Biochemist: The target is a bacterial DUF1318 domain-containing protein.

Target sequence: MWLMTNIGFFSVVQKRDDDVLTVRARVKSDLEALKEKYIPTLGNILEGKGTDYKYRAKVSREDLAEAMRKIVVDIDYSNFKDSVAKKQGYKRASIYGEVWSDLMSLQK

Starting minibinder: GPLSEEEVERILRAAARRVRALQRERFRRGEPPLSREEARAELEEEVRALGLDEVPEFDDDALDYDI

Structure prediction before any mutation:
């Protein structure tokens, strides 16, 4: 699952033979913000060895589900990209604009 | 001189990226992904091409194309 939020971008999977979720990020500060604001129980932020996403941390399904609930309750913006620009800067918002553009192809 | 841990990690990341690019191309063609054994064999070839005699330790998801 990909999660694009105004505090970070995350990829979430359950790794083979694991009973918890792994939250992966390209930017360490995204995981730091997630831990600080929503998931105090987030595991240690580690660098993956050879992995596409450089950073990861483990979390229980219950704690991530509660974080997602809180992130939703906290939505206070009418435009996601504007909120990203305010919290993370215009460079990050511009990258997400490219994702928005690519996703337009889903619409006929 | 001998390669630092940082240089070894950089080579591993570059080699793993090449294997993931192969997985991405197979996905685009509608082909099944490489098995874990096949992907590891490809990684061995790529790390040697980049100057390592042995494959460094790597995480189990390093060779997966993340869709």

All structures and effects here are predictions, with no binding measurements behind them.

The first step is D59Y. The binder's loop residue D59 rests against the target's G48, K49 and T51, hydrogen-bonds to the K49 backbone and forms a salt bridge with R56. What happens?

Structural biologist: Predicted affinity is far lower, and no reliable binding arrangement emerges. Tyrosine is bulky and uncharged, so it probably suits neither the space nor the nearby arginine.

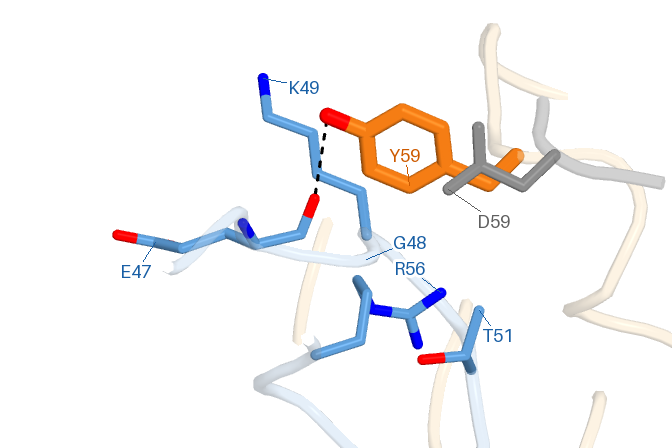
D59Y near the target's K49, T51 and R56, with the old side chain gray, the new one orange and target residues blue. Here and below, any dashes link polar atoms that lie close in one sampled model; the discussion ignores those that don't recur across predictions.

Biochemist: In the same binder loop, A62 lies against the target's G50 and T51. What does A62D do?

Structural biologist: It is predicted to weaken binding. Aspartate hydrogen-bonds to the target's K49 and T51, but the binder shifts, and its L12, R20 and R36 lose contacts. Making room for a larger, charged group seems to cost more than it brings.

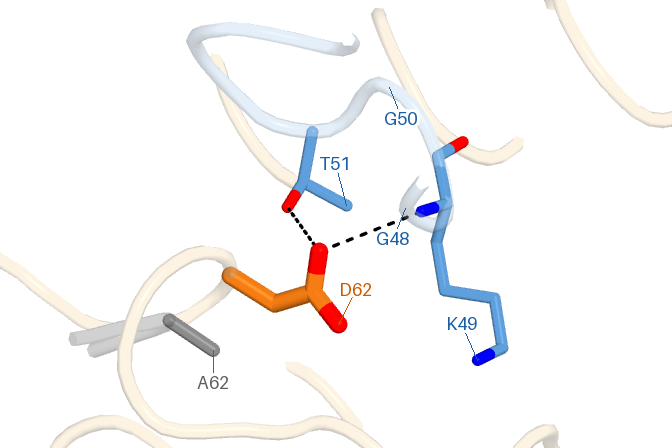
A62D beside the target's K49, G50 and T51.

Biochemist: R13, in the binder's first helix, only grazes the target's G48, G50, T51 and K54. How does R13H fare?

Structural biologist: Predicted affinity increases, making this the best design so far. Histidine settles against the target's G50 and hydrogen-bonds to its backbone. Glycine has no side chain to shield that backbone, which may favor a compact, polar ring.

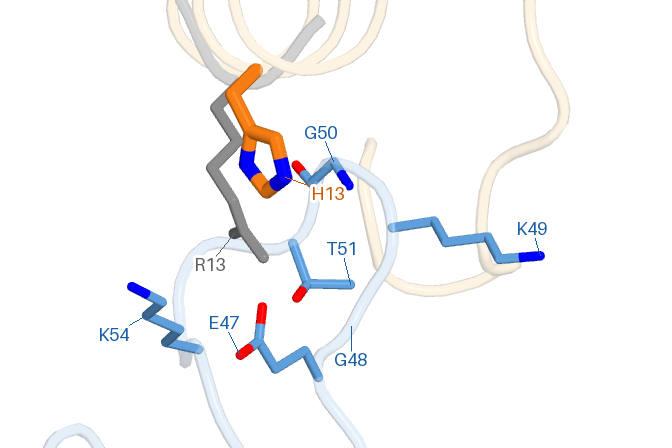
R13H with the target's G48, G50, T51 and K54.

Biochemist: With H13 carried forward, what about A62N, replacing the alanine that touches the target's G50 and T51?

Structural biologist: That is a predicted loss. Asparagine keeps only T51, and the binder's H13 and A16 also lose contact with G50. Since asparagine is neutral, size or polarity looks like the trouble here, more than charge.

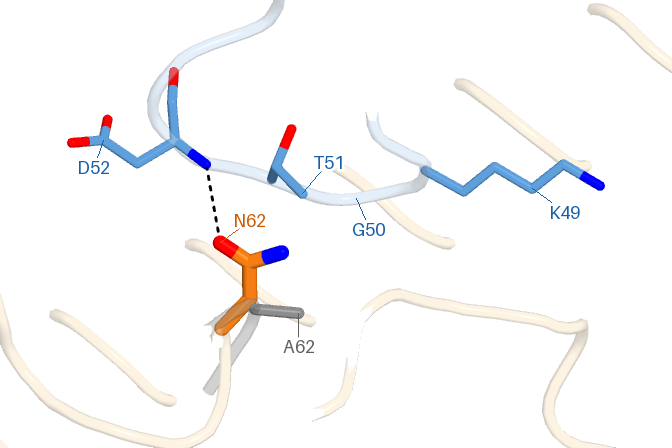
A62N next to the target's G50 and T51.

Biochemist: The binder's loop residue F58 hardly meets the target, just brushing K49. What comes of F58M?

Structural biologist: Predicted affinity decreases sharply. Methionine brushes K49 too, and the binder's D60 and D66 even gain contacts, so the interface doesn't explain the drop.

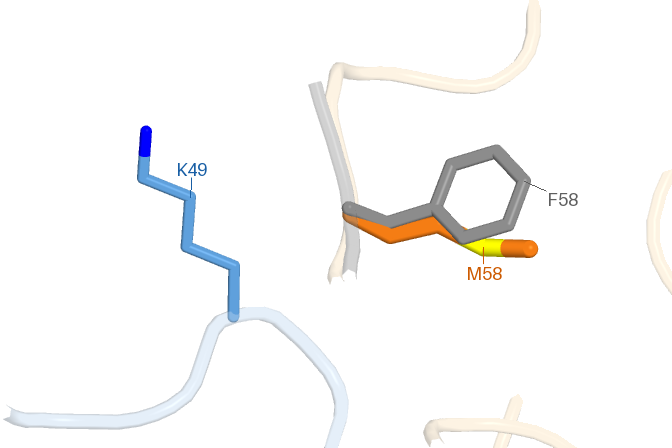
F58M beside the target's K49.

Biochemist: R20, on the binder's first helix, hydrogen-bonds to the target's G50 backbone and leans on D52. And R20G?

Structural biologist: It is expected to be a much weaker binder. Glycine makes no lasting contact, and the binder's H13 loses its hydrogen bond to G50, although Y65 gains contacts nearby. Arginine's reach probably helps seat the helix, which glycine may also destabilize.

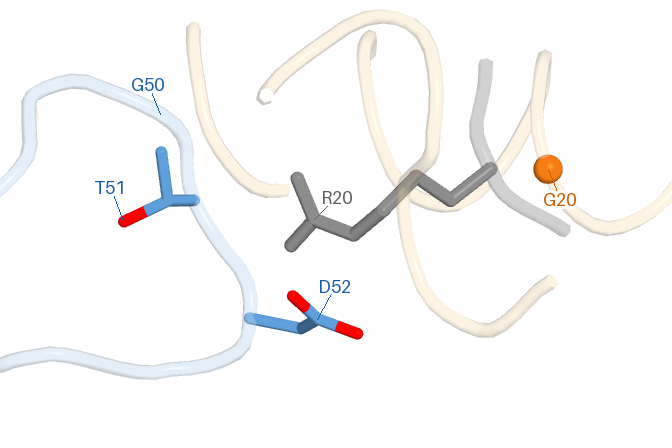
R20G with the target's G50, T51 and D52.

Biochemist: L12 sits on that helix too, against the target's K49 and G50. How does L12F turn out?

Structural biologist: There is a large predicted loss, with no trustworthy placement of the binder. Phenylalanine is also hydrophobic, so the likely issue is shape, with a flat ring fitting poorly where branched leucine sat.

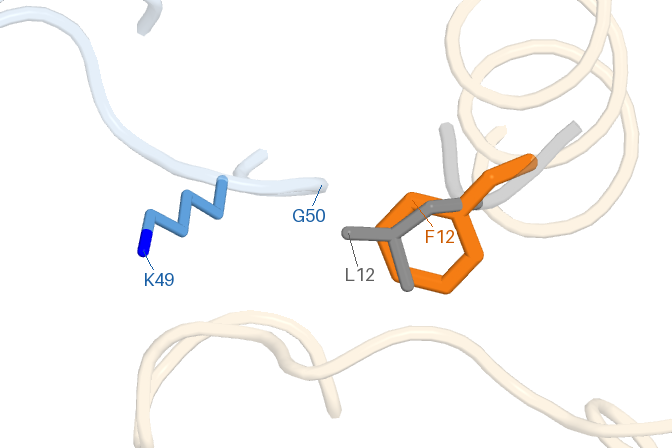
L12F near the target's K49 and G50.

Biochemist: Suppose the binder's R20, with its hold on the target's G50 backbone and D52, is changed by R20I?

Structural biologist: Predicted affinity is much lower. Isoleucine still touches D52, but its side chain cannot hydrogen-bond to G50, and the binder's D59 loses its salt bridge to the target's R56. Hydrophobic contact alone apparently cannot replace arginine.

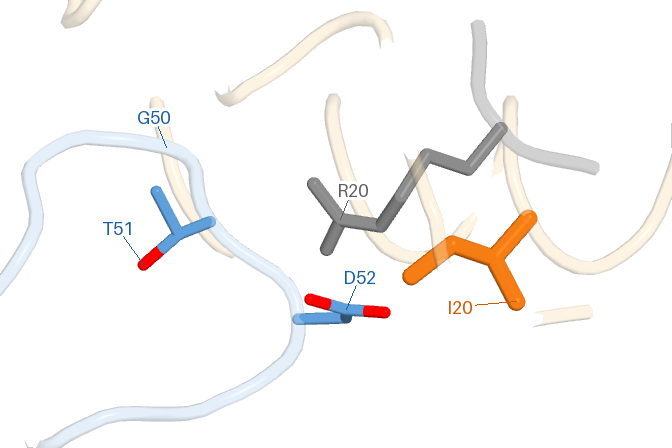
R20I alongside the target's G50 and D52.

Biochemist: The next swap is A16F, at a first-helix alanine that faces the target's G50. What follows?

Structural biologist: Predicted affinity decreases. The ring still touches G50, but the binder's L12 and E57 no longer nestle against the target's K49, and D59 leaves T51. Despite some gains elsewhere, the bulk may prop the surfaces apart.

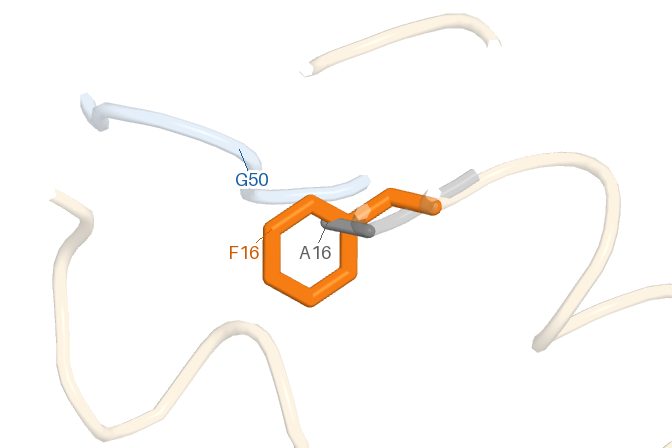
A16F facing the target's G50.

Biochemist: What about F58L, at the binder phenylalanine that skims the target's K49?

Structural biologist: It is predicted to weaken binding greatly. Leucine skims K49 just as lightly, so contacts again offer no explanation. Perhaps an aromatic ring helps shape the binder's own loop.

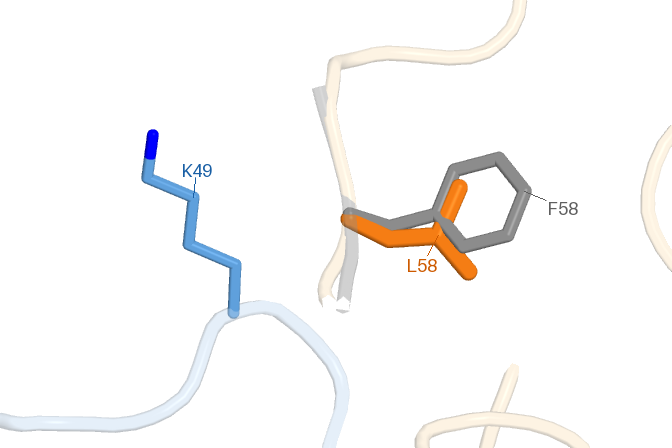
F58L next to the target's K49.

Biochemist: The binder's D59 engages the target's K49 backbone and R56. Leucine is closer to its size than tyrosine, so how does D59L do?

Structural biologist: Predicted affinity falls steeply, and the binder finds no convincing position. Leucine's side chain can form neither hydrogen bonds nor salt bridges, which suggests the carboxylate itself matters.

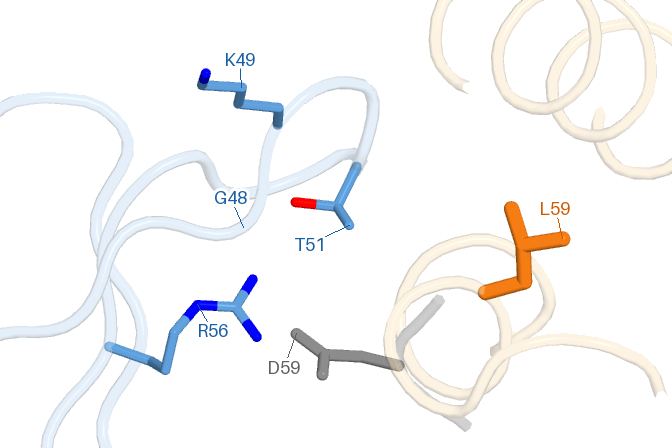
D59L among the target's G48, K49, T51 and R56.

Biochemist: D61, in the same binder loop, forms salt bridges with the target's R24 and R56, both on strands. What is the effect of D61P?

Structural biologist: A large predicted loss, without a dependable model of the complex. Proline removes the negative charge and restricts the backbone, and either could be responsible.

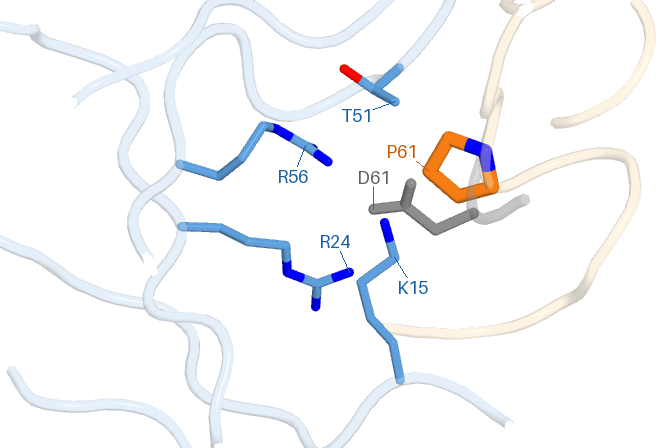
D61P, overlaid on the earlier design's pose, with the target's R24 and R56.

Biochemist: D59K reverses the charge of the binder aspartate that pairs with the target's R56 and bonds to the K49 backbone. The result?

Structural biologist: The variant is expected to be a far weaker binder, and its placement is uncertain. Lysine would put a positive charge beside R56 and, like tyrosine and leucine, it lacks the carboxylate.

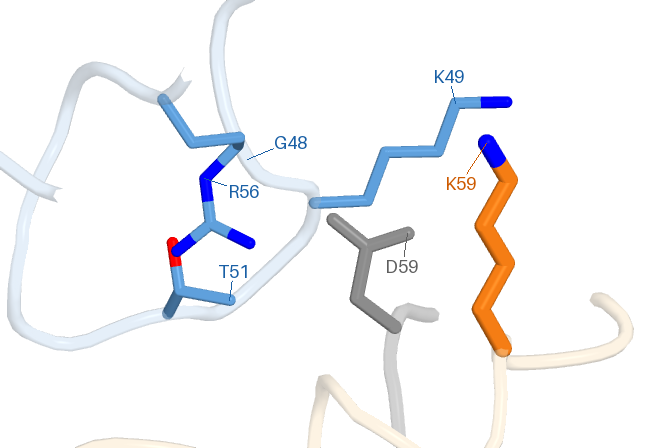
D59K, overlaid on the earlier design's pose, near the target's K49 and R56.

Biochemist: Back at the binder's A16, which rests on the target's G50, what does A16Y give?

Structural biologist: Much lower predicted affinity, and no credible bound arrangement. Together with phenylalanine, this suggests too little room for a ring between the helix and the target's loop.

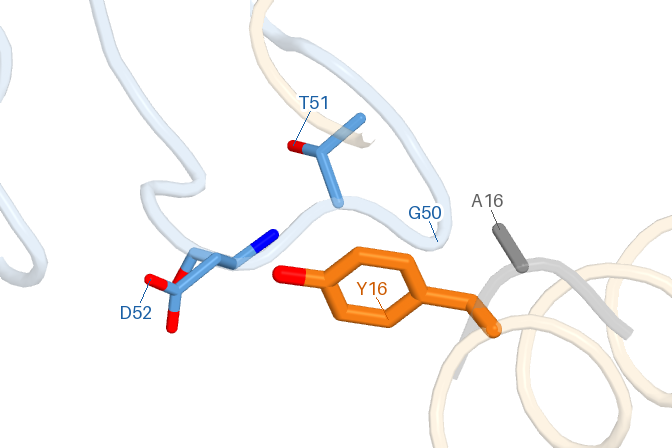
A16Y by the target's G50, T51 and D52.

Biochemist: The binder's C-terminal I67 touches the target's W2 and makes backbone hydrogen bonds to W2, S11 and Y53. How does I67A compare?

Structural biologist: Predicted affinity decreases a great deal. Alanine only grazes W2 and Y53, and the hydrogen bonds are gone. Isoleucine's hydrophobic contact with the tryptophan probably holds the chain end where those bonds can form.

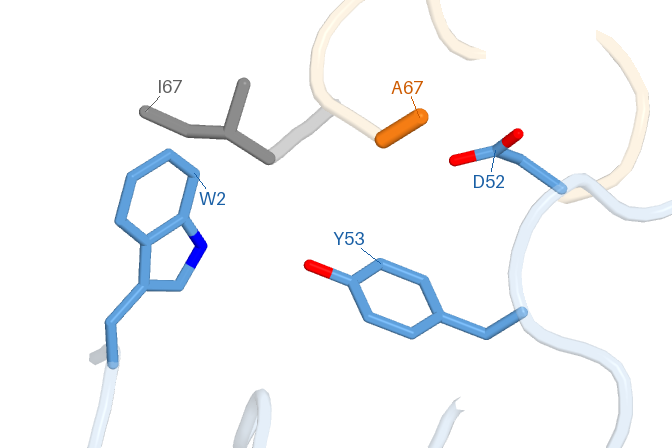
I67A with the target's W2 and Y53.

Biochemist: L12M puts another hydrophobic residue where the binder's leucine meets the target's K49 and G50. What happens?

Structural biologist: The swap is predicted to weaken binding severely, leaving no reliable pose. With both flexible methionine and rigid phenylalanine faring badly, leucine's particular shape seems important.

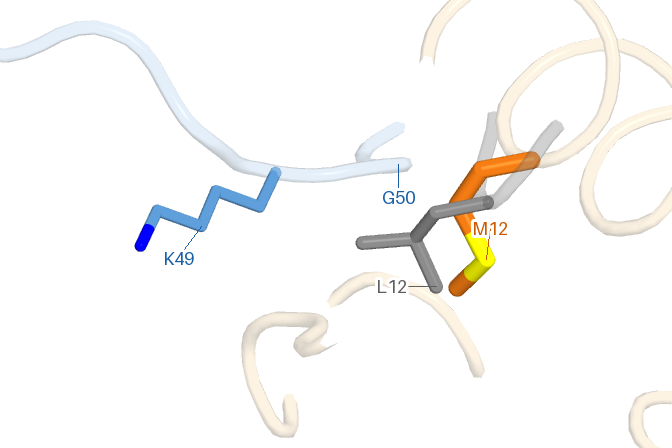
L12M beside the target's K49 and G50.

Biochemist: And A62Q, where the binder's alanine sits against the target's G50 and T51?

Structural biologist: Predicted affinity is far lower, and the binder cannot be placed with confidence. Glutamine is longer than aspartate or asparagine and does worse than either, consistent with a tight space.

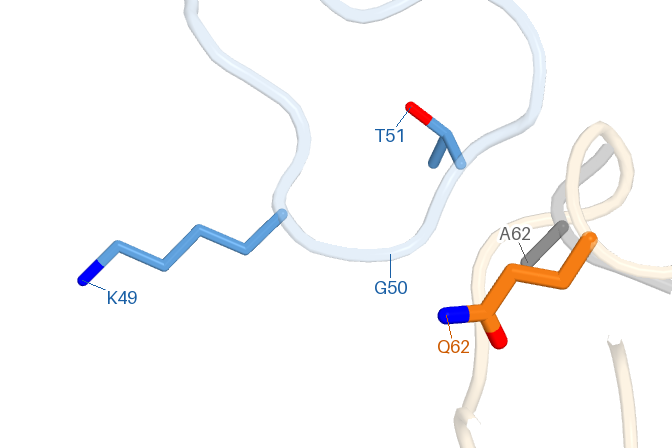
A62Q near the target's K49, G50 and T51.

Biochemist: R20Q offers a neutral hydrogen-bond donor in place of the binder arginine that reaches the target's G50 backbone and D52. How does it do?

Structural biologist: It brings a heavy predicted loss, with no well-defined complex. Like glycine and isoleucine, glutamine lacks arginine's length and positive charge, both plausibly useful beside the acidic D52.

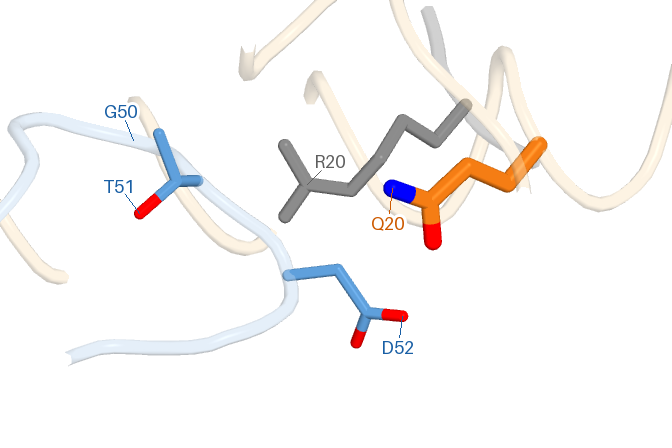
R20Q with the target's G50 and D52.

Biochemist: What does F58Y do to the binder position that lightly touches the target's K49?

Structural biologist: It is predicted to strengthen binding, and becomes the best design so far. Tyrosine still only brushes K49, and the binder's D61 loses its salt bridge to the target's R24, so the contacts don't account for the gain. Tyrosine does keep the ring that methionine and leucine lack, supporting a possible role in shaping the loop.

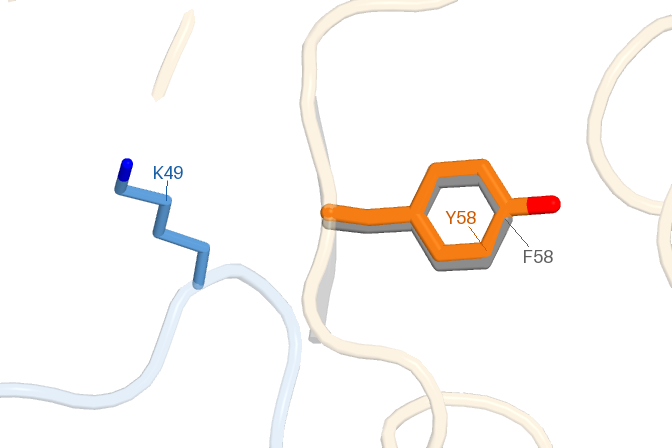
F58Y beside the target's K49.

Biochemist: Which design is best overall?

Structural biologist: The one carrying R13H and F58Y. Its predicted affinity is far higher than the starting design's, and its interface is modelled with confidence.

Final sequence: GPLSEEEVERILHAAARRVRALQRERFRRGEPPLSREEARAELEEEVRALGLDEVPEYDDDALDYDI

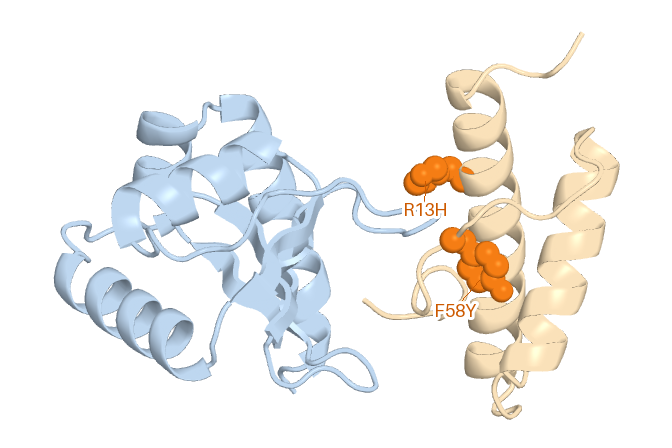
The whole final complex, with the target pale blue, the binder pale orange and the changed side chains, H13 and Y58, as orange spheres.

Biochemist: What does this target want from a binder?

Structural biologist: The predictions favor a close fit around the target's K49, G50 and T51 loop. On the binder's first helix, that means leucine at 12, a small alanine at 16, and histidine at 13 and arginine at 20 to hydrogen-bond to the G50 backbone. In the binder's loop, alanine at 62 completes the fit.

They also favor acidic residues facing the target's positive charges, notably the binder's D59 and D61 at the target's R56. The binder's E57, D64 and D66 pair with the target's K49, R16 and R24 respectively, though no swap tests them. Position 58 does best with an aromatic ring, preferably tyrosine, and isoleucine at 67 appears to secure the chain end by the target's W2.

They argue against enlarging binder positions 16 or 62, replacing L12, R20 or D59, putting proline at 61, trimming I67, or removing the ring at 58, however little it touches the target.